# Substitutions in a minibinder against DinB

The target is damage-inducible protein DinB from Bacillales.

Target sequence: MFTSRQEFIEEWKQESQATEKILQTLTDESLSQEIAPGYNYLGGLGWHITVALHTMLAQTGLNFQHPPHVETIPESASEIASDYRNTSDSMLKAIQEQWTEETLNETREFFGNEVPVHAVLRTLIQHQAHHRGQMTVLMRQAGLNVPGVYGPSKEEWANMHSLG

Starting binder sequence: SSELDREQRALIKQFKRDFGDAGSKAEMKRVKEKFIKKFKKLERKFAKKARRELKRAGKSRKEVAEGVKKVRDKAFQARGIITVIKQEQ

Co-folded model of the target and the binder:
Amino acid sequence: MFTSRQEFIEEWKQESQATEKILQTLTDESLSQEIAPGYNYLGGLGWHITVALHTMLAQTGLNFQHPPHVETIPESASEIASDYRNTSDSMLKAIQEQWTEETLNETREFFGNEVPVHAVLRTLIQHQAHHRGQMTVLMRQAGLNVPGVYGPSKEEWANMHSLG
Amino acid sequence: SSELDREQRALIKQFKRDFGDAGSKAEMKRVKEKFIKKFKKLERKFAKKARRELKRAGKSRKEVAEGVKKVRDKAFQARGIITVIKQEQ
Repeated sequence: MFTSRQEFIEEWKQESQATEKILQTLTDESLSQEIAPGYNYLGGLGWHITVALHTMLAQTGLNFQHPPHVETIPESASEIASDYRNTSDSMLKAIQEQWTEETLNETREFFGNEVPVHAVLRTLIQHQAHHRGQMTVLMRQAGLNVPGVYGPSKEEWANMHSLG
Repeated sequence: SSELDREQRALIKQFKRDFGDAGSKAEMKRVKEKFIKKFKKLERKFAKKARRELKRAGKSRKEVAEGVKKVRDKAFQARGIITVIKQEQ
């Protein structure tokens, strides 16, 4: 349970940096990599993370910049990465400006349920971590170098051991 | 404002019913597209209404723009809610 805005902000900076590394690795060609025909695909997951960031936090009453559109997945990998960063930065600035410590324990309607704001924050992080896991599998299938998330990737580990 | 909120909530409820009844991914996609259009139409209606009412009340250009932006942000949020709703895969 988050007990202060600063506690969330510190964790979010780590979590969003991991997501940014993943999004920055995508190429325009890789966006079409599917789990299976007609199921989730890499570009759709990256965009879903970006849209869901705004959708989840806007339901708390927080006012901040949203992505340019919702229903159209960008064909540009760099646009997805840029929109995520802009949305994330706007959210953090808005939390610092608009919330108090009391806000975390207030309740909001969240997808039809009454939940405290601190639970929305935990759901945001867990939802993002879930989809990052899906994305790293698709990135391997697409032939991309996969960055580390909670530890070094195979490529990063190889670089560390090649120093000698 | 509250009228927009009520109409958006009604559309979200109707969306959830139609989306839950969809028997294929193609039908789910069509339901999402149908409701995106309904939300955009509602957004245009309330954006025009807000602009007209704020101008009639003598509000500044900045105040009118801010009021219209609030309508567009609420409409974006509503479209976001239906867009991020998924069935398990």

All structures and binding outcomes here are computed predictions, and none is an experimental measurement.

## Step 1: Asp73→Leu and Arg79→Glu

Q: Is the binder predicted to bind the target better with Asp73→Leu and Arg79→Glu?

A: No, far worse. In the starting design, these helix 3 residues both make polar contacts: Asp73 hydrogen-bonds to target His66, and Arg79 forms a salt bridge with target Glu71. The variant cannot be placed reliably on the target. Leucine's side chain cannot hydrogen-bond, and glutamate would bring a negative charge toward another, so either substitution could be responsible. The starting design remains the running best.

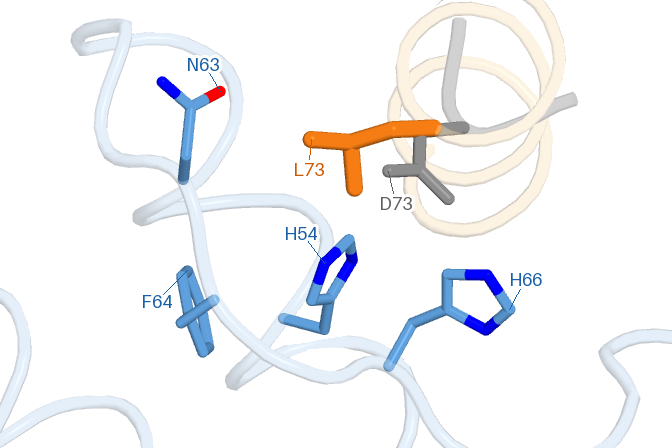
Asp73→Leu, laid onto the earlier design's pose, with the old side chain gray, the new one orange, and target His54, Asn63, Phe64 and His66 blue. Only one of the repeated predictions is pictured each time, with dashes for its possible hydrogen bonds; some don't hold up in repeat predictions, and the text doesn't count them.

## Step 2: Ile81→Phe

Q: What is the expected affinity change for the Ile81→Phe variant?

A: A decrease. On binder helix 3, Ile81 rests against target Gln59 and Phe111, whereas phenylalanine keeps only the Phe111 contact. Both side chains are hydrophobic, so the difference probably lies in shape, with branched isoleucine fitting better than a flat ring. Ile81 stays.

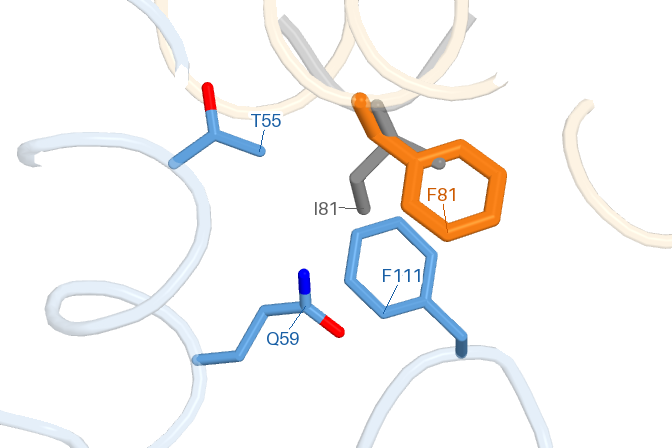
Ile81→Phe beside target Thr55, Gln59 and Phe111.

## Step 3: Arg79→Trp

Q: Does predicted binding rise after Arg79→Trp?

A: No, it falls. Tryptophan lies against target Val70 and Glu71 but gives up arginine's salt bridge to the latter. Elsewhere, binder Asp73 settles against target His66, and binder Glu88 gains hydrogen bonds to target His48 and His127. The charge pair seems to be worth more than these gains, and Arg79 is retained.

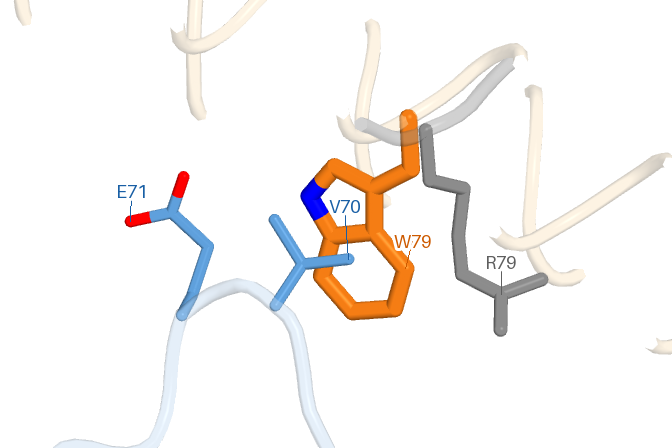
Arg79→Trp with target Val70 and Glu71.

## Step 4: Phe76→Arg

Q: In terms of modelled binding, is the Phe76→Arg variant an improvement or a regression over the running best?

A: A regression. Phe76, on binder helix 3, nestles among target His54, His66, Pro67, His69 and Val70. Arginine engages only His66, through packing and a hydrogen bond, while binder Asp73 loses its own bond to that histidine. Despite new hydrogen bonds farther along the helix, the ring's broad coverage appears hard to replace. Phe76 stays.

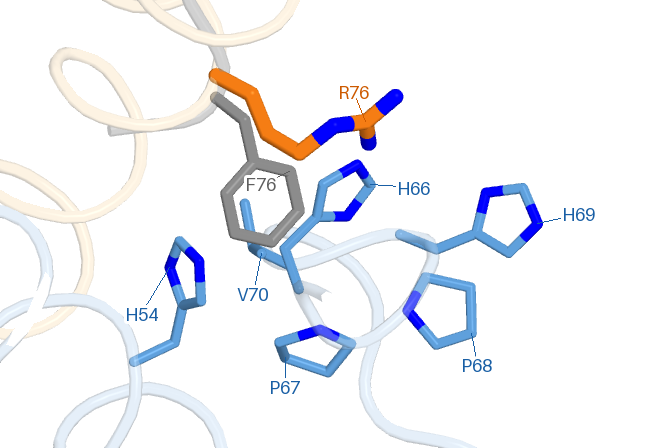
Phe76→Arg with target His54 and the loop from His66 to Val70.

## Step 5: Arg9→Lys and Leu42→Val

Q: How do Arg9→Lys and Leu42→Val change predicted affinity for the target?

A: They raise it. On binder helix 1, Lys9 preserves arginine's salt bridge with target Glu109. On helix 2, position 42 has no consistent target contact before or after. The gains appear on helix 3, where binder Asp73 and Ile85 pack against target His66 and Phe111 respectively, and binder Gln87 hydrogen-bonds to target Asn40. The substituted residues' own contacts do not explain the result, and neither can be credited alone. Both are carried forward in the new running best.

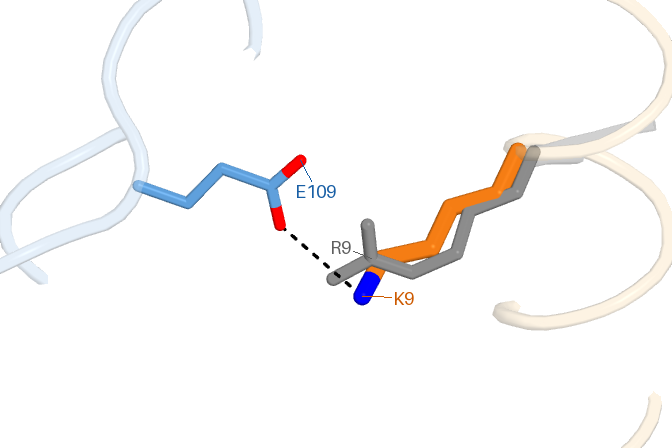
Arg9→Lys with target Glu109.

## Step 6: Gln87→Phe

Q: What is the predicted binding consequence of Gln87→Phe?

A: Improvement. Near the end of binder helix 3, Gln87 hydrogen-bonds to target Asn40 and leans on target His48. Phenylalanine gives up the hydrogen bond but spreads across target Asn40, Gly44, Leu45, His48 and His131. Glycine leaves room for a ring, and leucine and histidine offer surfaces to pack against, which probably explains the gain. This variant becomes the running best.

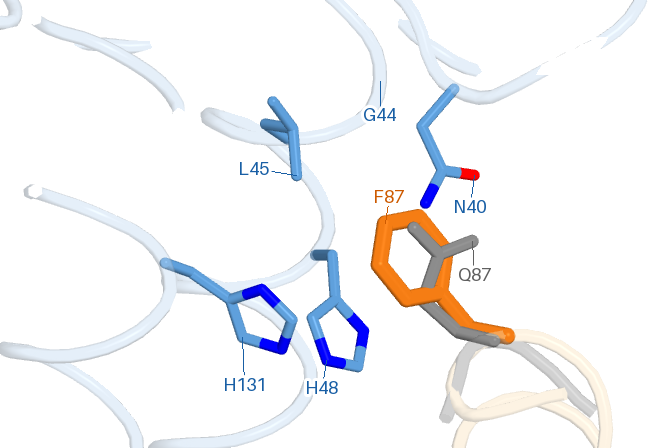
Gln87→Phe with target Asn40, Gly44, Leu45, His48 and His131.

## Step 7: Lys25→Trp and Gly80→Phe

Q: Is the binder expected to bind better with Lys25→Trp and Gly80→Phe?

A: No, far worse. In the running best, Lys25 on helix 2 rests on target Tyr39, and Gly80 on helix 3 just grazes target Thr55 and Val70. No dependable bound arrangement emerges for the variant. A ring in place of glycine may hold helix 3 away from the target, though the tryptophan could also contribute. Neither is kept.

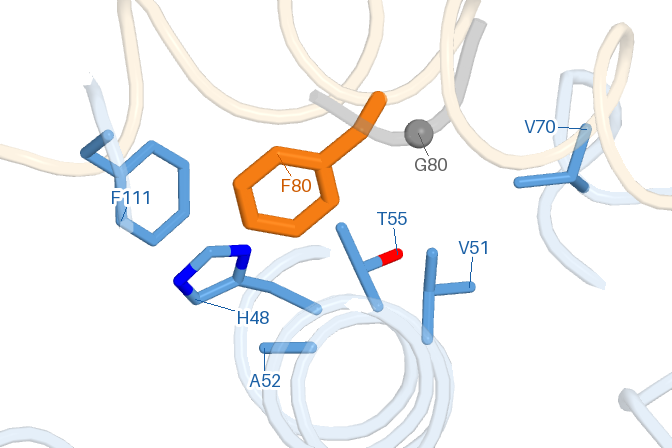
Gly80→Phe with target His48, Val51, Ala52, Thr55, Val70 and Phe111.

## Step 8: Gly80→Met

Q: What affinity change is expected for the Gly80→Met variant?

A: A large decrease. Methionine presses against target Thr55 and Val70, which glycine only brushes, and the binder shifts. Some new contacts form, but binder Phe76 loses target His69, binder Ile85 loses target Phe111, and binder Phe87 loses target Asn40. The added side chain seems to act as a wedge, gaining contact at its neighbours' expense. Gly80 stays.

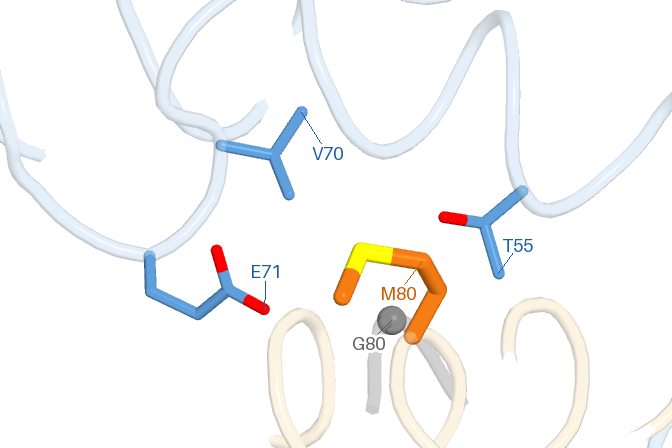
Gly80→Met with target Thr55, Val70 and Glu71.

## Step 9: Phe76→Tyr and Glu88→Asn

Q: Does computed binding rise after Phe76→Tyr and Glu88→Asn?

A: No, it falls sharply. Tyrosine keeps most of phenylalanine's contacts and hydrogen-bonds to the backbone of target Pro67, but loses target His69. At the end of binder helix 3, Glu88 hydrogen-bonds to target His48, His127 and His131, while the shorter, neutral asparagine finds no lasting partner. Binder Ile85 and Phe87 also lose packing. The missing histidine bonds are a plausible cause, but the substitutions are not separated here. Both are dropped.

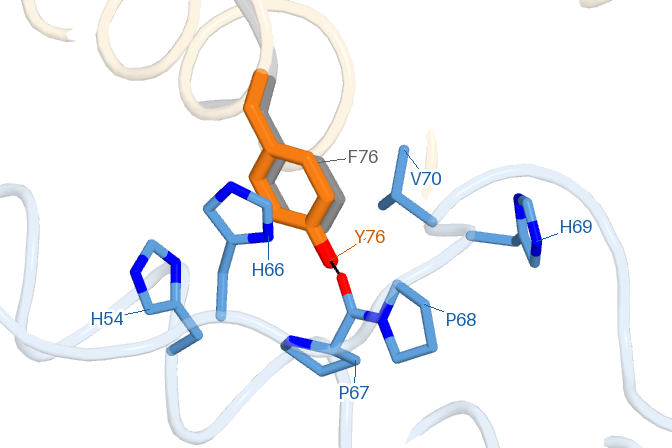
Phe76→Tyr with target His54 and the loop from His66 to Val70.

## Step 10: Phe76→Tyr and Gly80→Tyr

Q: For predicted binding, is Phe76→Tyr with Gly80→Tyr an improvement or a regression over the running best?

A: A large regression. Binder Phe76 ordinarily covers target His54 and the His66 loop, with binder Gly80 close by, but this variant's position on the target is uncertain. Crowding at position 80 would agree with step 8, although the added hydroxyl at position 76 may matter too. The running best is unchanged.

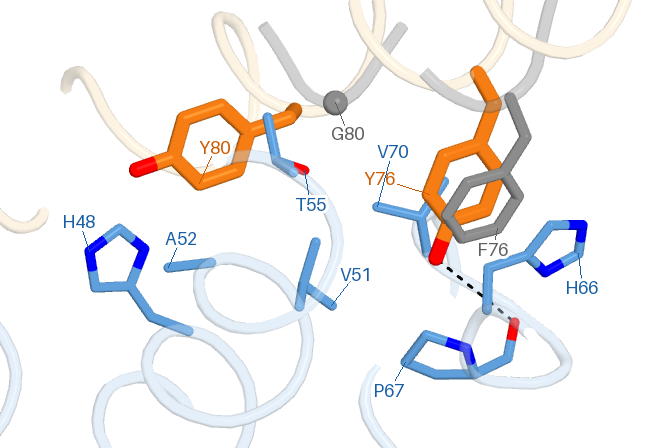
Phe76→Tyr and Gly80→Tyr with target residues including Val51, Thr55, His66, Pro67 and Val70.

## Step 11: Phe87→Arg

Q: How does Phe87→Arg change modelled affinity for the target?

A: It lowers it. The ring's packing around target Leu45, His48 and His131 disappears, and arginine makes no stable contact in its place. Neighbouring binder Glu88 also loses its hydrogen bonds to the target histidines. This suggests that the ring both covers the patch and helps hold its neighbour in position. Phe87 stays.

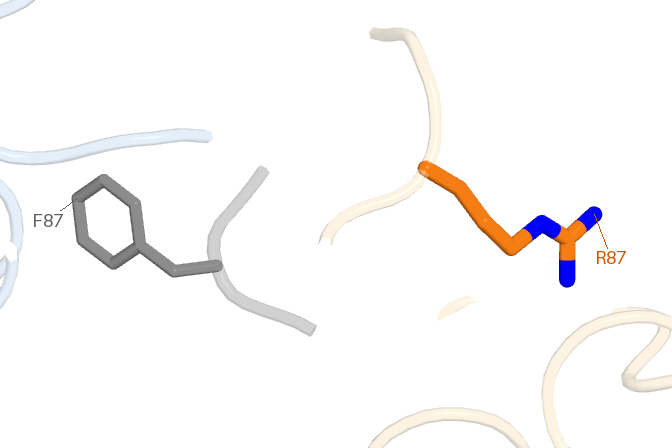
Phe87→Arg, with the old binder laid onto the new pose and no target residue drawn.

## Step 12: Lys25→Trp and Asp73→Asn

Q: Which word describes the predicted binding consequence of Lys25→Trp with Asp73→Asn?

A: Decline, and a steep one. Tryptophan rests on target Tyr39, as lysine does. Asparagine only skims target His66, losing aspartate's hydrogen bond and packing. Although polar contacts form elsewhere, binder Phe87 comes away from target Asn40, Leu45 and His48. Either the lost charge at position 73 or the added bulk at position 25 could unsettle the interface. Neither substitution is kept.

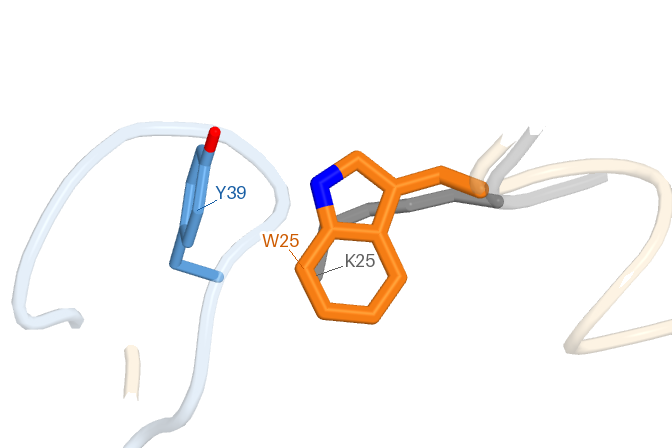
Lys25→Trp with target Tyr39.

## Step 13: Gly80→His

Q: Is the binder predicted to bind better with Gly80→His?

A: No, far worse. Where glycine lightly meets target Thr55 and Val70, histidine introduces a rigid ring, and the binder can no longer be positioned with confidence. As the only substitution, it strengthens the inference that this spot has little spare room. Glycine is retained.

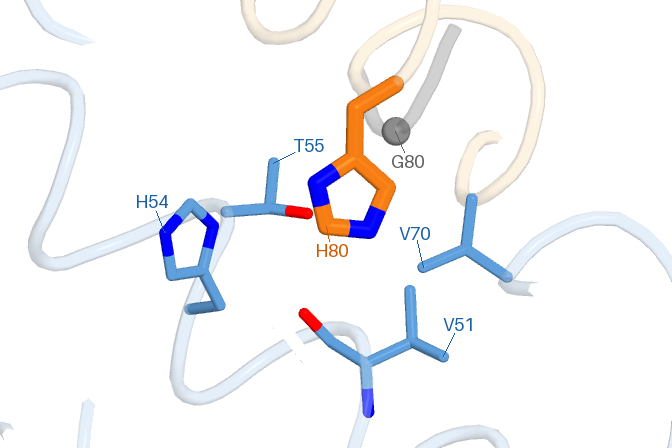
Gly80→His with target Val51, His54, Thr55 and Val70.

## Step 14: Gly80→Lys

Q: What is the expected affinity change for Gly80→Lys?

A: A large decrease. Glycine's close approach to target Thr55 and Val70 gives way to a poorly defined complex. Flexible, aromatic, neutral and charged replacements have all fared badly here, so size is the likeliest common cause. The running best keeps Gly80.

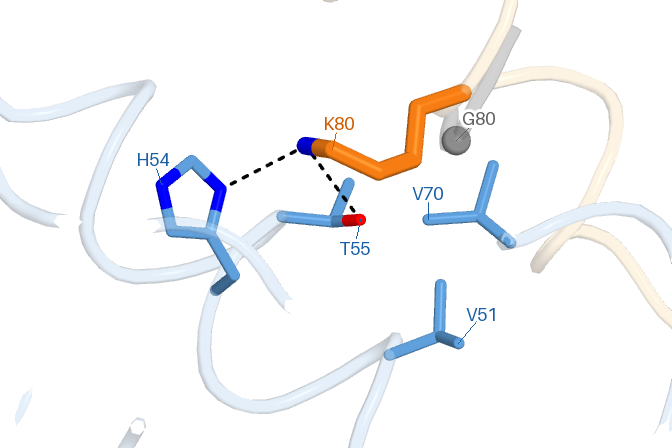
Gly80→Lys with target Val51, His54, Thr55 and Val70.

## Step 15: Ile81→Glu and Glu88→Ala

Q: Does predicted binding rise after Ile81→Glu and Glu88→Ala?

A: No, it falls a long way. Isoleucine's packing against target Gln59 and Phe111 dwindles to glancing contact with glutamate, whose charge is probably ill suited beside a phenyl ring. Alanine cannot reproduce binder Glu88's hydrogen bonds to the target histidines, and binder Phe87 loses target His131. Each substitution removes interactions, so their shares are unclear. Both are set aside.

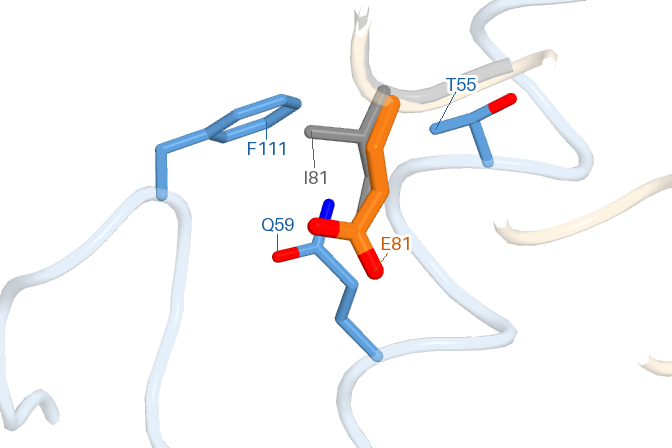
Ile81→Glu with target Thr55, Gln59 and Phe111.

## Step 16: Lys32→Tyr

Q: In terms of computed binding, is Lys32→Tyr an improvement or a regression over the running best?

A: An improvement. At this position on binder helix 2, lysine and tyrosine alike make only marginal contact with target Glu71. Binder Lys40 regains its salt bridge to that glutamate, but it also does so in several poorer variants, so the contacts do not fully explain the gain. Tyr32 is carried forward in the new running best.

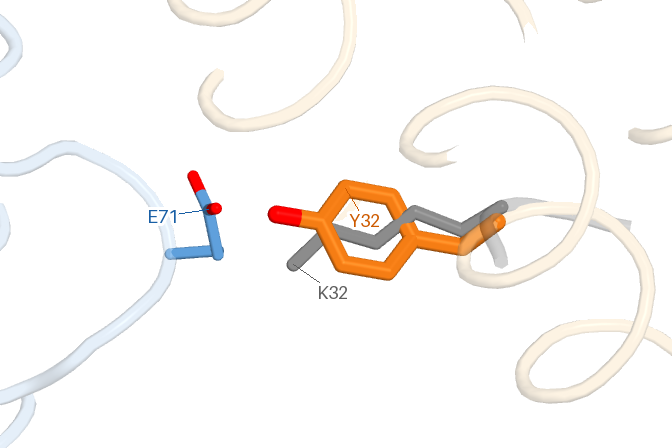
Lys32→Tyr with target Glu71.

## Step 17: Asp73→Ala and Ile81→Asn

Q: How do Asp73→Ala and Ile81→Asn change expected affinity?

A: They lower it. Alanine loses aspartate's hydrogen bond to target His66 and scarcely reaches that residue. Asparagine keeps isoleucine's contact with target Phe111 but not with target Gln59, the same loss seen in step 2. A salt bridge regained between binder Lys9 and target Glu109 apparently does not compensate. Either substitution may be responsible, and neither is kept.

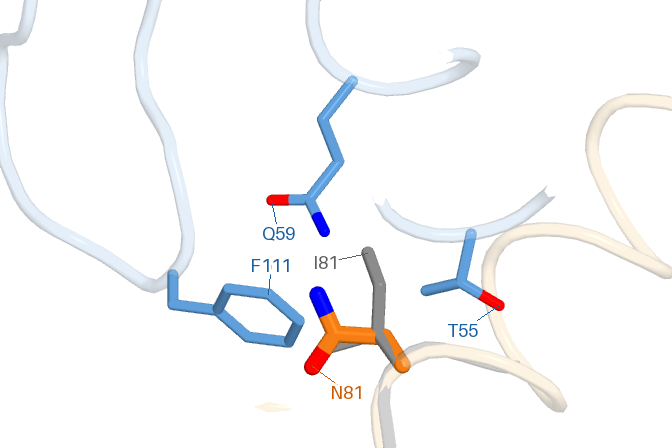
Ile81→Asn with target Thr55, Gln59 and Phe111.

## Step 18: Phe76→Ser

Q: What is the modelled binding consequence of Phe76→Ser?

A: Decline. Serine touches and hydrogen-bonds to target His66 but leaves the rest of phenylalanine's patch uncovered. Binder Asp73 loses its hold on that histidine, and binder Thr83 parts from target Val70. As with arginine in step 4, a polar contact seems a poor exchange for broad aromatic packing. Phe76 stays.

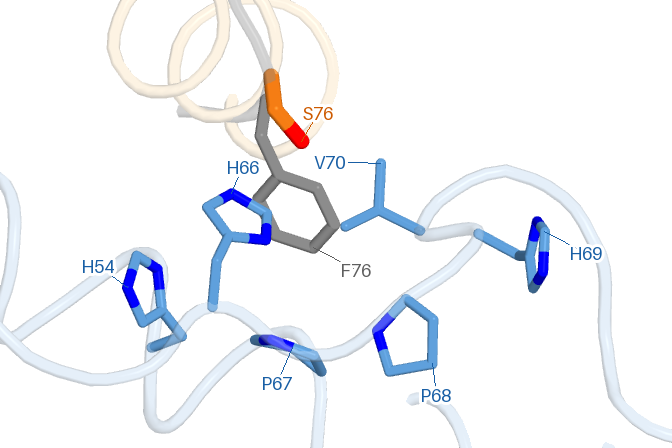
Phe76→Ser with target His54 and the loop from His66 to Val70.

## The overall best design

The best design comes from step 16 and carries Arg9→Lys, Lys32→Tyr, Leu42→Val and Gln87→Phe. It is predicted to bind far better than the starting design, and its interface is modelled with confidence.

Final binder sequence: SSELDREQKALIKQFKRDFGDAGSKAEMKRVYEKFIKKFKKVERKFAKKARRELKRAGKSRKEVAEGVKKVRDKAFQARGIITVIKFEQ

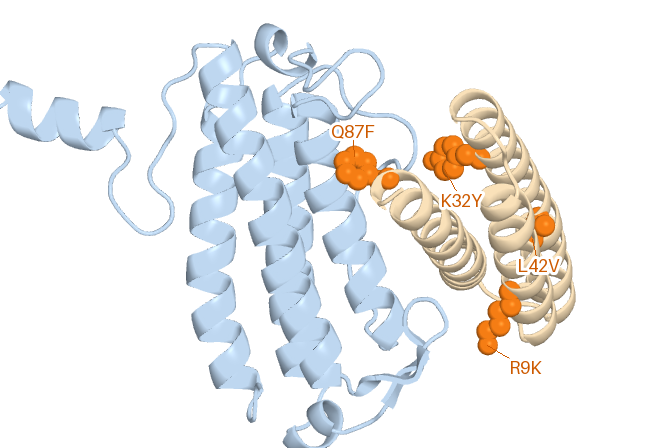
The whole final complex, with the target pale blue, the binder pale orange and the side chains that differ from the start as orange spheres.

## What this target wants from a binder

The predictions favor an interface carried by binder helix 3, with phenylalanine at positions 76 and 87. The first covers target His54 and the loop from His66 to Val70, and the second lies against target Asn40, Leu45, His48 and His131. Between them, the predictions favor glycine at 80, apparently for clearance, and branched, hydrophobic isoleucine at 81, against target Gln59 and Phe111. Binder Val84 and Ile85 also pack against target Phe111, though neither is varied.

Around this core, the favored design pairs binder Arg79 and Lys40 with target Glu71, binder Asp73 with target His66, and binder Glu88 with target His48, His127 and His131. The case for acidic side chains at 73 and 88 is less direct, since they change only alongside other positions. Binder Tyr32, and Lys9 together with Val42, improve predicted binding for reasons that remain unclear.

The predictions argue most strongly against bulk at binder position 80. They also disfavor arginine or serine at 76, arginine at 87, phenylalanine at 81, and trading the salt bridge at 79 for aromatic packing.